Researcher: One phenylalanine on the target seems to gather much of the binder around it. The target is a phage XkdN-like protein from bacteria, possibly a single domain of it, and the binder is a small helical protein.
Target sequence: MGMLDKKALLTKEVLDKVKVDLGKGDYVYVRQMTGRERDKFEQTLIRENKNAEGGFEKALDDFRAKLAVCTVCDESGNLILTPADASTLSQSMSAARLEKIVTQAQELNKISEEDKEKIVKNSSGDQVASSPSDSVES
Starting binder sequence: SRLSEEERQELLRLAVRLFWLAFELMQEVRQRVREAAKSGGGSDSDEEEIIRELEELARELYREARRLARRLEEDEDQ

Modelled complex:
């Protein structure tokens, strides 16, 4: 109706969702993650990538598959895949279909421009200087 | 630990955002490469340079995110 009230805020939010045409009359929906889903996804990023073997290319493929399983949903927005499906999805779905899904999932869930600017500044080293201060006593 | 818990959490959050941005940039790289290939492989040298720069940035952010995440784990153990 207008401004969200307490009840609406405590229920699953209606998130942006798009229908993704996979060709041959096949389709799925892809949606934004909730805040909690995003937090869990990000925790998975840290856990799986800090000591990952296989390099950036494998890490990207894993990221794409996991993003897909976390965002592919039915018309009502209910997820229809689970984390266990990520490997199967990578192996069985055509590259073209997976690309269509991932492209939309990233667009709906991408980092804001403000966050990108902050990250770029921090990655230049002056914000993440981790030289411990000798003035930090025990 | 030489970092406060609040500082550690902020840096961990930064590592997450670095991973995410690295993957976003690399997905953009793939999209730009695909679009360039559709143009018959005809190459705009400015576009090729943009693609190369974005990929280099993505790979650097990925390495930085991993380095940060591992350093934070080591710092916590001390």
């Amino acid at each position: 109706m207008g401004m969200l009230d307490k009840k609406a805020l405590l229920t699953k939010e209606v998130l942006d969702k798009v229908k993704v045409d996979l060709g041959k009359g096949d389709y799925v929906y892809v949606r934004q993650m909730t805040g909690r889903e995003r937090d869990k996804f990000e925790q998975t990023l840290i856990r799986e990538n800090k000591n990952a073997e296989g390099g950036f290319e494998k890490a990207l493929d894993d990221f794409r598959a996991k993003l897909a399983v976390c965002t592919v949903c039915d018309e009502s927005g209910n997820l229809i895949l689970t984390p266990a499906d990520a490997s199967t999805l990578s192996q069985s779905m055509s590259a073209a279909r997976l690309e269509k899904i991932v492209t939309q999932a990233q667009e709906l869930n991408k980092i804001s421009e403000e966050d990108k600017e902050k990250i770029v500044k921090n990655s230049s080293g002056d914000q993440v200087a981790s030289s411990p201060s000798d003035s930090v006593e025990s | 630990s030489r970092l406060s818990e609040e500082e550690r959490q902020e840096l961990l959050r930064l590592a997450v955002r670095l991973f995410w941005l690295a993957f976003e940039l690399m997905q953009e790289v793939r999209q730009r490469v695909r679009e360039a290939a559709k143009s018959g492989g005809g190459s705009d040298s400015d576009e090729e340079e943009i693609i190369r720069e974005l990929e280099e940035l993505a790979r650097e952010l990925y390495r930085e995110a991993r380095r940060l995440a591992r350093r934070l784990e080591e710092d916590e153990d001390q």
Which phenylalanine is it, and what surrounds it?

Modeller: It is the target's Phe56. The binder's first helix lays Ala22, Phe23 and Met26 against it, and the second helix adds Ala58, Arg59 and Tyr62. The target's Ala59, Leu60 and Phe63 extend this nonpolar surface, while its Lys50, Glu57 and Asp61 bring charge nearby. Structures and outcomes alike are computed, not measured: each effect comes from comparing the interface scores a structure prediction model gives. Whether any of these proteins really binds is unknown. The starting binder is the first parent sequence, and a change joins it only if binding is predicted to improve.

Researcher: Take the second helix first. What does glutamine in place of Arg59 do?

Modeller: It is predicted to leave binding about the same, so the parent sequence stands. Arg59 rests on the target's Phe56 and forms a salt bridge with its Glu57. Gln59 keeps the phenylalanine contact but has no charge to offer Glu57. That salt bridge probably adds little here.

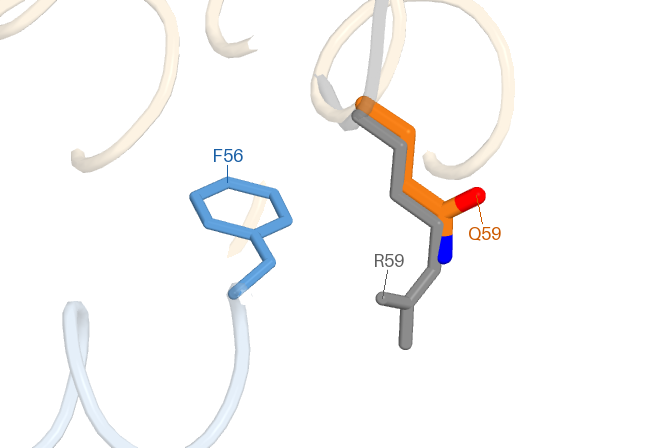
Glutamine in place of Arg59, near the target's Phe56, with the old side chain gray, the new one orange and the target's residues blue. In every panel, a dashed line is a polar contact in that particular model; a bond that most other predictions lack is treated as absent in the text.

Researcher: Now the first helix, where Phe23 faces the target. How does isoleucine in place of Phe23 fare?

Modeller: This candidate is predicted to bind far worse, and the change is dropped. Phe23 lies against the target's Phe56, Ala59, Leu60 and Phe63. Ile23 still meets Leu60 and Phe63 but loses Phe56 and Ala59. Isoleucine is nonpolar too, so the likely shortfall is its smaller size and missing ring.

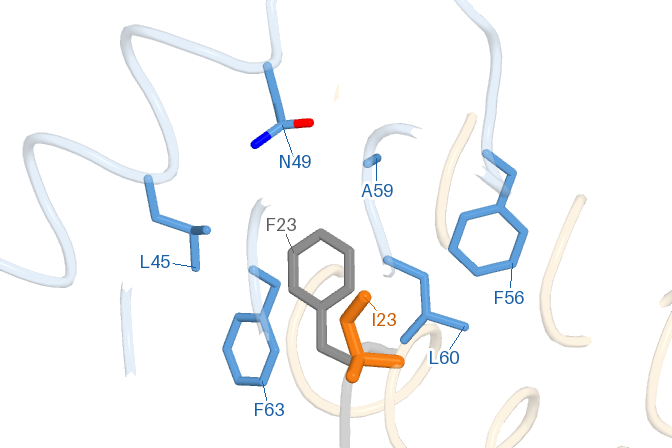
Isoleucine in place of Phe23, with the target's Leu45, Asn49, Phe56, Ala59, Leu60 and Phe63.

Researcher: And a polar side chain there, asparagine in place of Phe23?

Modeller: Binding is predicted to weaken greatly, so Phe23 stays. Of its nonpolar neighbours on the target, Asn23 keeps only Phe63, though it gains a hydrogen bond to Gln106. The binder's Ala22 also comes away from the target's Phe56. One new hydrogen bond apparently can't repay that lost nonpolar contact.

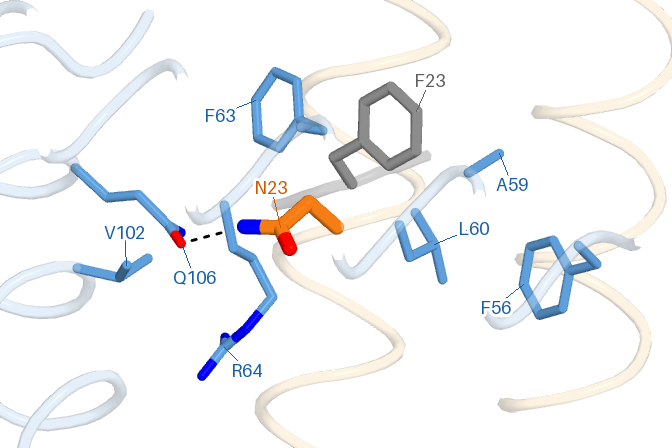
Asparagine in place of Phe23, with the target's Phe56, Ala59, Leu60, Phe63, Arg64, Val102 and Gln106.

Researcher: What if the ring is kept, with tyrosine in place of Phe23?

Modeller: Tyrosine, too, is predicted to bind far worse, and the parent sequence is unchanged. The contacts don't explain it. Tyr23 still covers the target's Phe56, Ala59, Leu60 and Phe63, and even gains a hydrogen bond to Asn49. The added hydroxyl may be unwelcome in such a nonpolar spot, but that is only an inference.

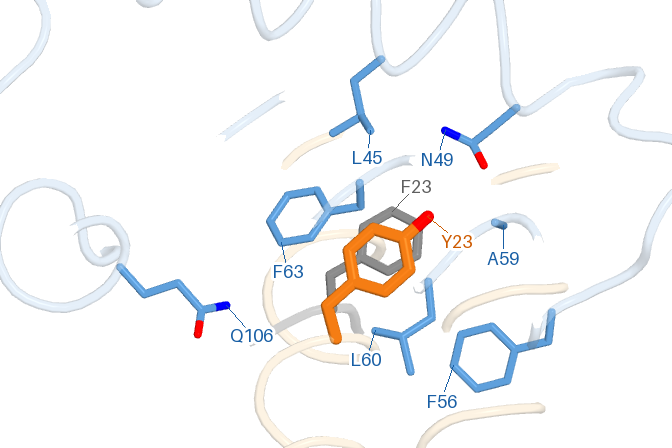
Tyrosine in place of Phe23, with the target's Leu45, Asn49, Phe56, Ala59, Leu60, Phe63 and Gln106.

Researcher: Further along the second helix is an acidic residue. What follows from arginine in place of Glu73?

Modeller: Binding is predicted to weaken, plainly but less drastically than with the changes at Phe23. Glu73 forms a salt bridge with the target's Lys50. Arg73 still touches that lysine, but now two positive charges sit close together. Repulsion replacing attraction is the likely reason, and Glu73 remains.

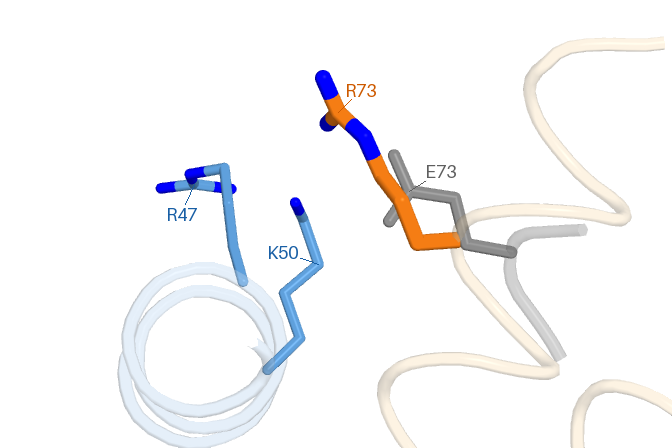
Arginine in place of Glu73, near the target's Arg47 and Lys50, with the old binder laid onto the new pose.

Researcher: What about the loop before the first helix, with phenylalanine in place of Arg2?

Modeller: Binding is predicted to stay about the same, and the change isn't carried forward. Neither Arg2 nor Phe2 holds a steady contact with the target. A large aromatic side chain can do little for an interface it doesn't reach.

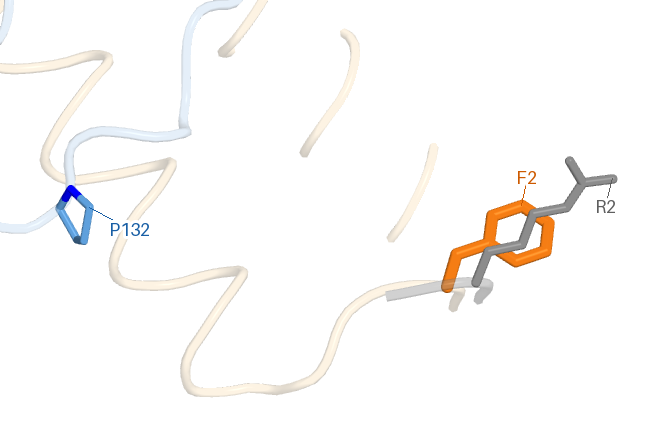
Phenylalanine in place of Arg2, with the target's Pro132.

Researcher: Back on the first helix, what does methionine in place of Leu14 change?

Modeller: Almost nothing, by prediction: the candidate ranks level with the parent sequence, which is kept. Leu14 only grazes the target's Ile119 and Asn122, whereas Met14 settles against Asn122. The two side chains are both nonpolar and similar in size, which probably accounts for the even result.

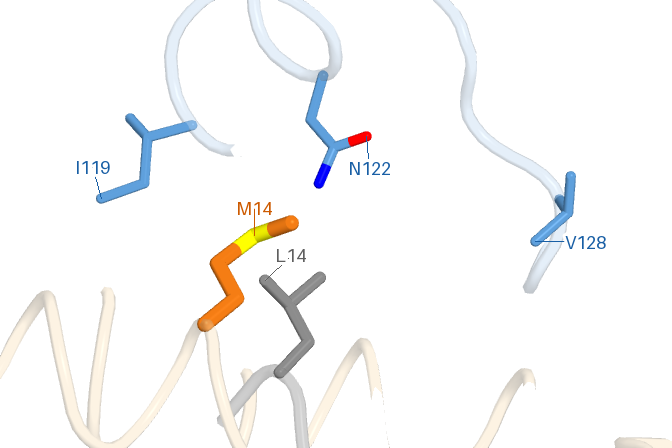
Methionine in place of Leu14, with the target's Ile119, Asn122 and Val128.

Researcher: One turn along from Phe23 is a polar residue. How does isoleucine in place of Gln27 do?

Modeller: It is predicted to bind better, so Ile27 joins the parent sequence. Gln27 makes a hydrogen bond to the target's Thr103 and touches Gln106. Ile27 gives those up and lies against Leu60, Phe63 and the side chain of Arg64. A nonpolar residue probably suits this stretch beside the target's phenylalanines better than a polar one.

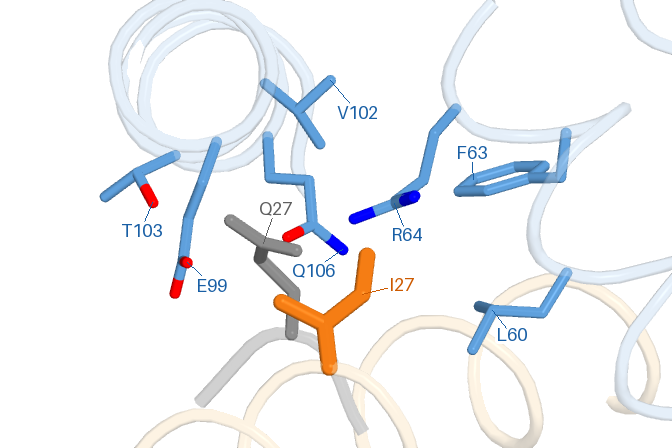
Isoleucine in place of Gln27, with the target's Leu60, Phe63, Arg64, Glu99, Val102, Thr103 and Gln106.

Researcher: With Ile27 in place, consider the second helix again. What does leucine in place of Ala69 do?

Modeller: No real difference is predicted, and Ala69 stays. Ala69 touches the target's Lys50; Leu69 does too, and also reaches Ile46. Yet the binder's Phe23 and Tyr62 both lose contact with the target's Asn49. Those losses may offset the extra reach.

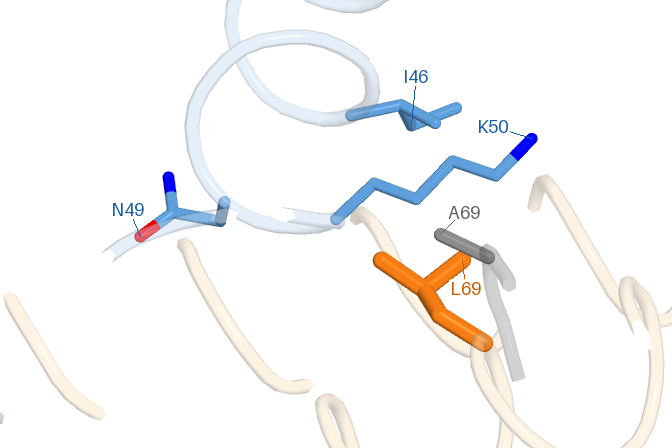
Leucine in place of Ala69, with the target's Ile46, Asn49 and Lys50.

Researcher: Phe23 can be tested against the new parent sequence as well. What of leucine in place of Phe23?

Modeller: Binding is predicted to be far worse, and Phe23 is retained. In this parent sequence Phe23 also reaches the target's Leu45 and Asn49. Leu23 loses those two while keeping Phe56, Ala59, Leu60 and Phe63. As with isoleucine, a smaller side chain without a ring seems not to fill the site.

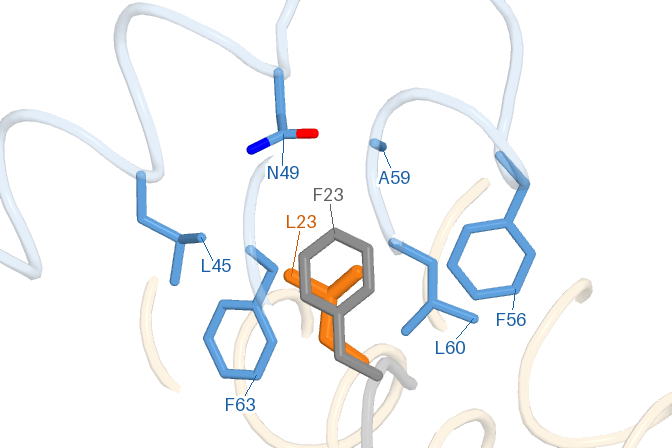
Leucine in place of Phe23, with the target's Leu45, Asn49, Phe56, Ala59, Leu60 and Phe63.

Researcher: Ala15 is a small residue on the same helix. What happens with lysine in place of Ala15?

Modeller: The prediction is much weaker binding, so the alanine is kept. Ala15 sits lightly by the target's Ile46, and Lys15 presses against it. Elsewhere, the binder's Arg30 loses its salt bridge with the target's Asp61. A long, charged side chain is probably a poor match for a nonpolar neighbour where a small one sat before.

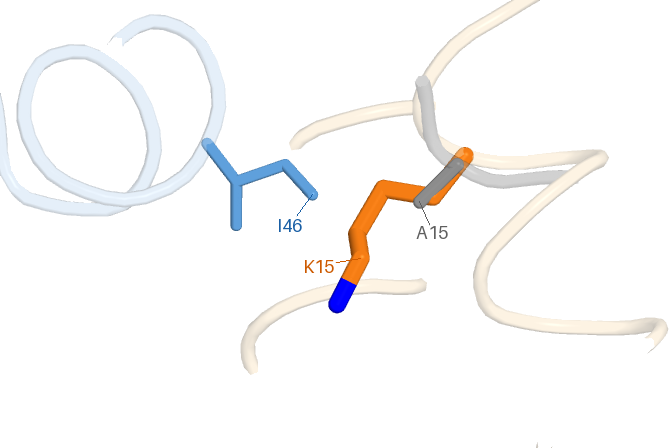
Lysine in place of Ala15, with the target's Ile46.

Researcher: Tyr62 sits across from Phe56 on the second helix. What does phenylalanine in place of Tyr62 do?

Modeller: Binding is predicted to hold about level, and the parent sequence keeps its tyrosine. Tyr62 touches the target's Asn49, Phe56 and Ala59 and hydrogen-bonds to Asn49. Phe62 keeps all the touching contacts and loses only the hydrogen bond, which therefore seems to matter little.

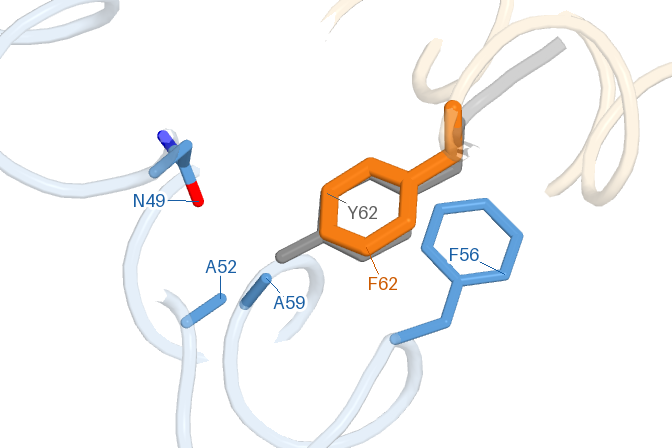
Phenylalanine in place of Tyr62, with the target's Asn49, Ala52, Phe56 and Ala59.

Researcher: Returning to the first helix, what about a negative charge, aspartate in place of Phe23?

Modeller: This is predicted to weaken binding severely, and it is rejected. Asp23 loses the target's Leu45, Asn49, Phe56 and Ala59, though it touches Leu60, Phe63 and Arg64 and hydrogen-bonds to Gln106. The whole pose shifts, and the binder's Ile27 parts from Leu60 and Arg64. A small charged group is likely a bad match for this nonpolar surface.

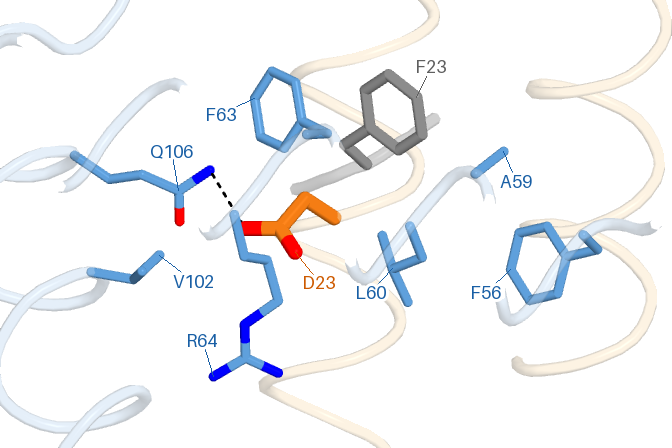
Aspartate in place of Phe23, with the target's Phe56, Ala59, Leu60, Phe63, Arg64, Val102 and Gln106.

Researcher: Histidine is aromatic but polar. Where does histidine in place of Phe23 come out?

Modeller: Far worse than the parent sequence in predicted binding, so Phe23 holds its place. His23 still meets the target's Phe56, Leu60 and Phe63 but loses Leu45, Asn49 and Ala59. Its ring is smaller and more polar than phenylalanine's, and either trait could be to blame.

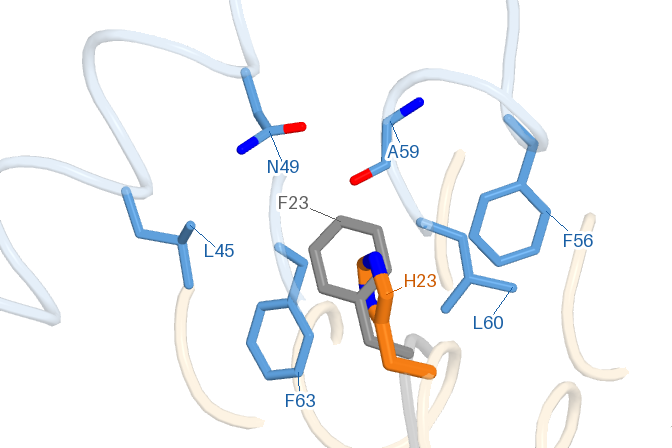
Histidine in place of Phe23, with the target's Leu45, Asn49, Phe56, Ala59, Leu60 and Phe63.

Researcher: And at the neighbouring aromatic position, leucine in place of Tyr62?

Modeller: It is predicted to bind far worse, and the change is discarded. Leu62 keeps the target's Phe56 but loses Asn49 and Ala59, and the binder's Phe23 also slips off Phe56. Since Phe62 ranks level with tyrosine, the aromatic ring is probably what counts here, not the hydroxyl.

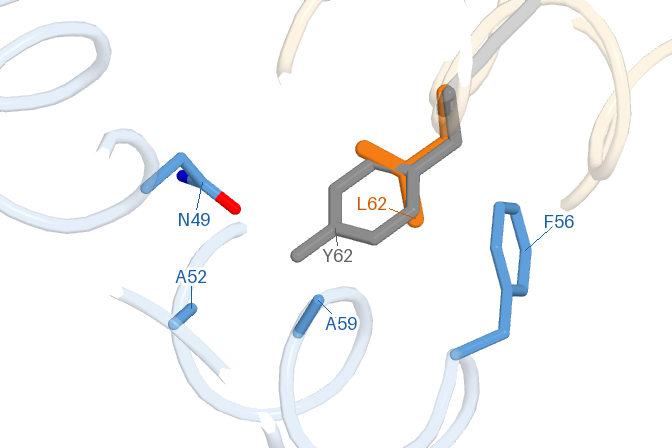
Leucine in place of Tyr62, with the target's Asn49, Ala52, Phe56 and Ala59.

Researcher: Next to it is Arg63. What does a reversed charge do, with glutamate in place of Arg63?

Modeller: Predicted binding is about unchanged, and Arg63 stays. Neither side chain makes a steady contact with the target, so even a full swap of charge has little to act on.

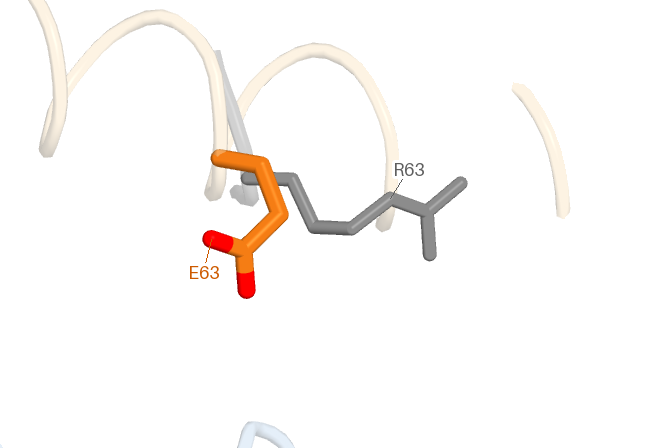
Glutamate in place of Arg63, with no target residue close enough to be drawn.

Researcher: Glu24 follows Phe23 on the first helix. What is the effect of glutamine in place of Glu24?

Modeller: Little or none is predicted, so the parent sequence is kept. Glu24 lies loosely near the target's Gln106, Lys110, Ile111 and Lys116. Gln24 touches Lys110 and hydrogen-bonds to the backbone of Ile111. Meanwhile the binder's Ile27 loses contact with Arg64, which may cancel the gain.

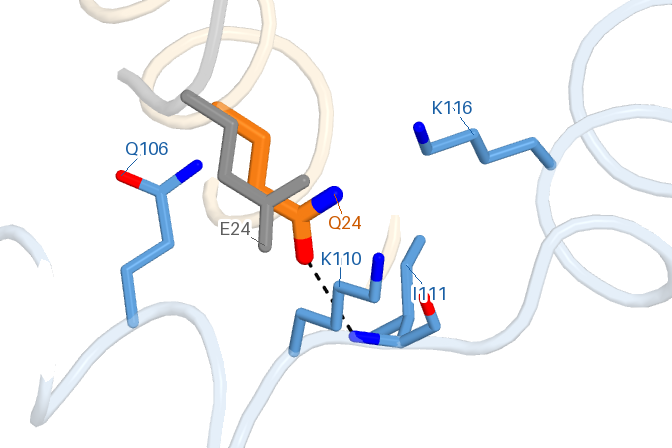
Glutamine in place of Glu24, with the target's Gln106, Lys110, Ile111 and Lys116.

Researcher: Ala69 has been tried as leucine. What about tyrosine in place of Ala69?

Modeller: Tyrosine is predicted to bind worse, and Ala69 remains. Like Leu69, Tyr69 touches the target's Ile46 and Lys50. Here, though, the binder's Arg70 loses its hydrogen bond to the backbone of Lys50, and Ile27 loses Leu60. The bulkier side chain may be disturbing its neighbours.

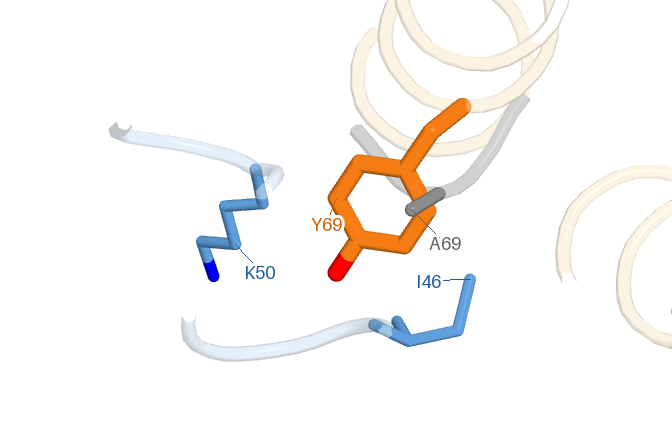
Tyrosine in place of Ala69, with the target's Ile46 and Lys50.

Researcher: Met26 lies between Phe23 and Ile27 along the first helix. What does glycine in place of Met26 do?

Modeller: This candidate is predicted to bind better, and Gly26 enters the parent sequence. The contacts don't explain why. Met26 rests on the target's Phe56 and Leu60, and Gly26 scarcely reaches either. Elsewhere, the binder's Leu14 gains Asn122 and Trp20 gains Leu45, but Ile27 loses Leu60. Glycine also tends to loosen helices, so the result deserves caution.

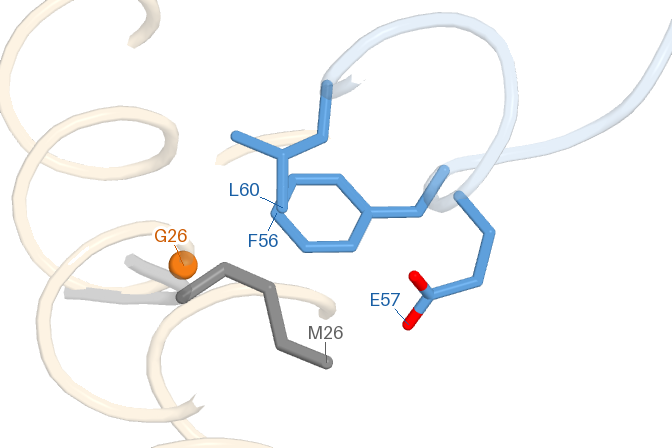
Glycine in place of Met26, with the target's Phe56, Glu57 and Leu60.

Researcher: Which sequence is the best overall, then?

Modeller: The one carrying both Ile27 and Gly26. It is predicted to bind far better than the starting binder. Ile27 is predicted to help on its own, while Gly26 was judged only with Ile27 already present.
Best binder sequence: SRLSEEERQELLRLAVRLFWLAFELGIEVRQRVREAAKSGGGSDSDEEEIIRELEELARELYREARRLARRLEEDEDQ

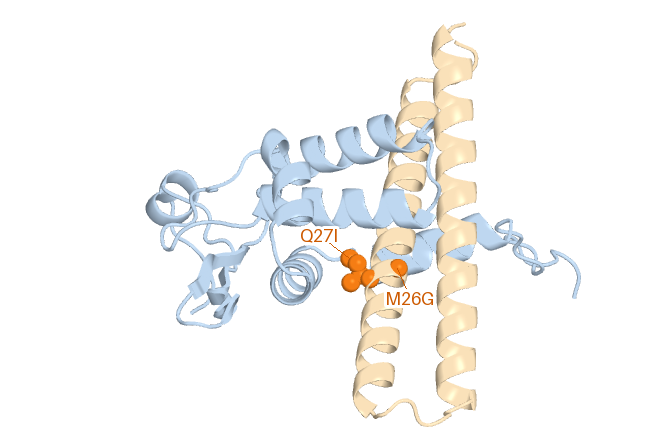
The whole complex, with the target pale blue, the binder pale orange and the side chains that differ from the start as orange spheres.

Researcher: What does this target want from a binder?

Modeller: The predictions favor a phenylalanine at binder position 23, set into the target's nonpolar patch around Phe56, Leu60 and Phe63. Smaller, polar or charged replacements all rank far worse there, and so does tyrosine, despite keeping the contacts. Position 62 needs an aromatic ring, with or without a hydroxyl. Position 27 favors nonpolar isoleucine over glutamine.

Researcher: And around that core?

Modeller: Position 73 should carry a negative charge to face the target's Lys50; a positive one is predicted to weaken binding. Position 15 is best left small, since lysine there ranks far worse. Position 69 tolerates leucine but not tyrosine. Glycine at 26 is favored without a clear reason, so it is no general case for glycine in helices. Positions 14, 24 and 59 accept the similar or uncharged side chains tried, and 2 and 63, which lack steady contacts, offer little to gain. Above all, avoid trading nonpolar contact at the core for a lone hydrogen bond.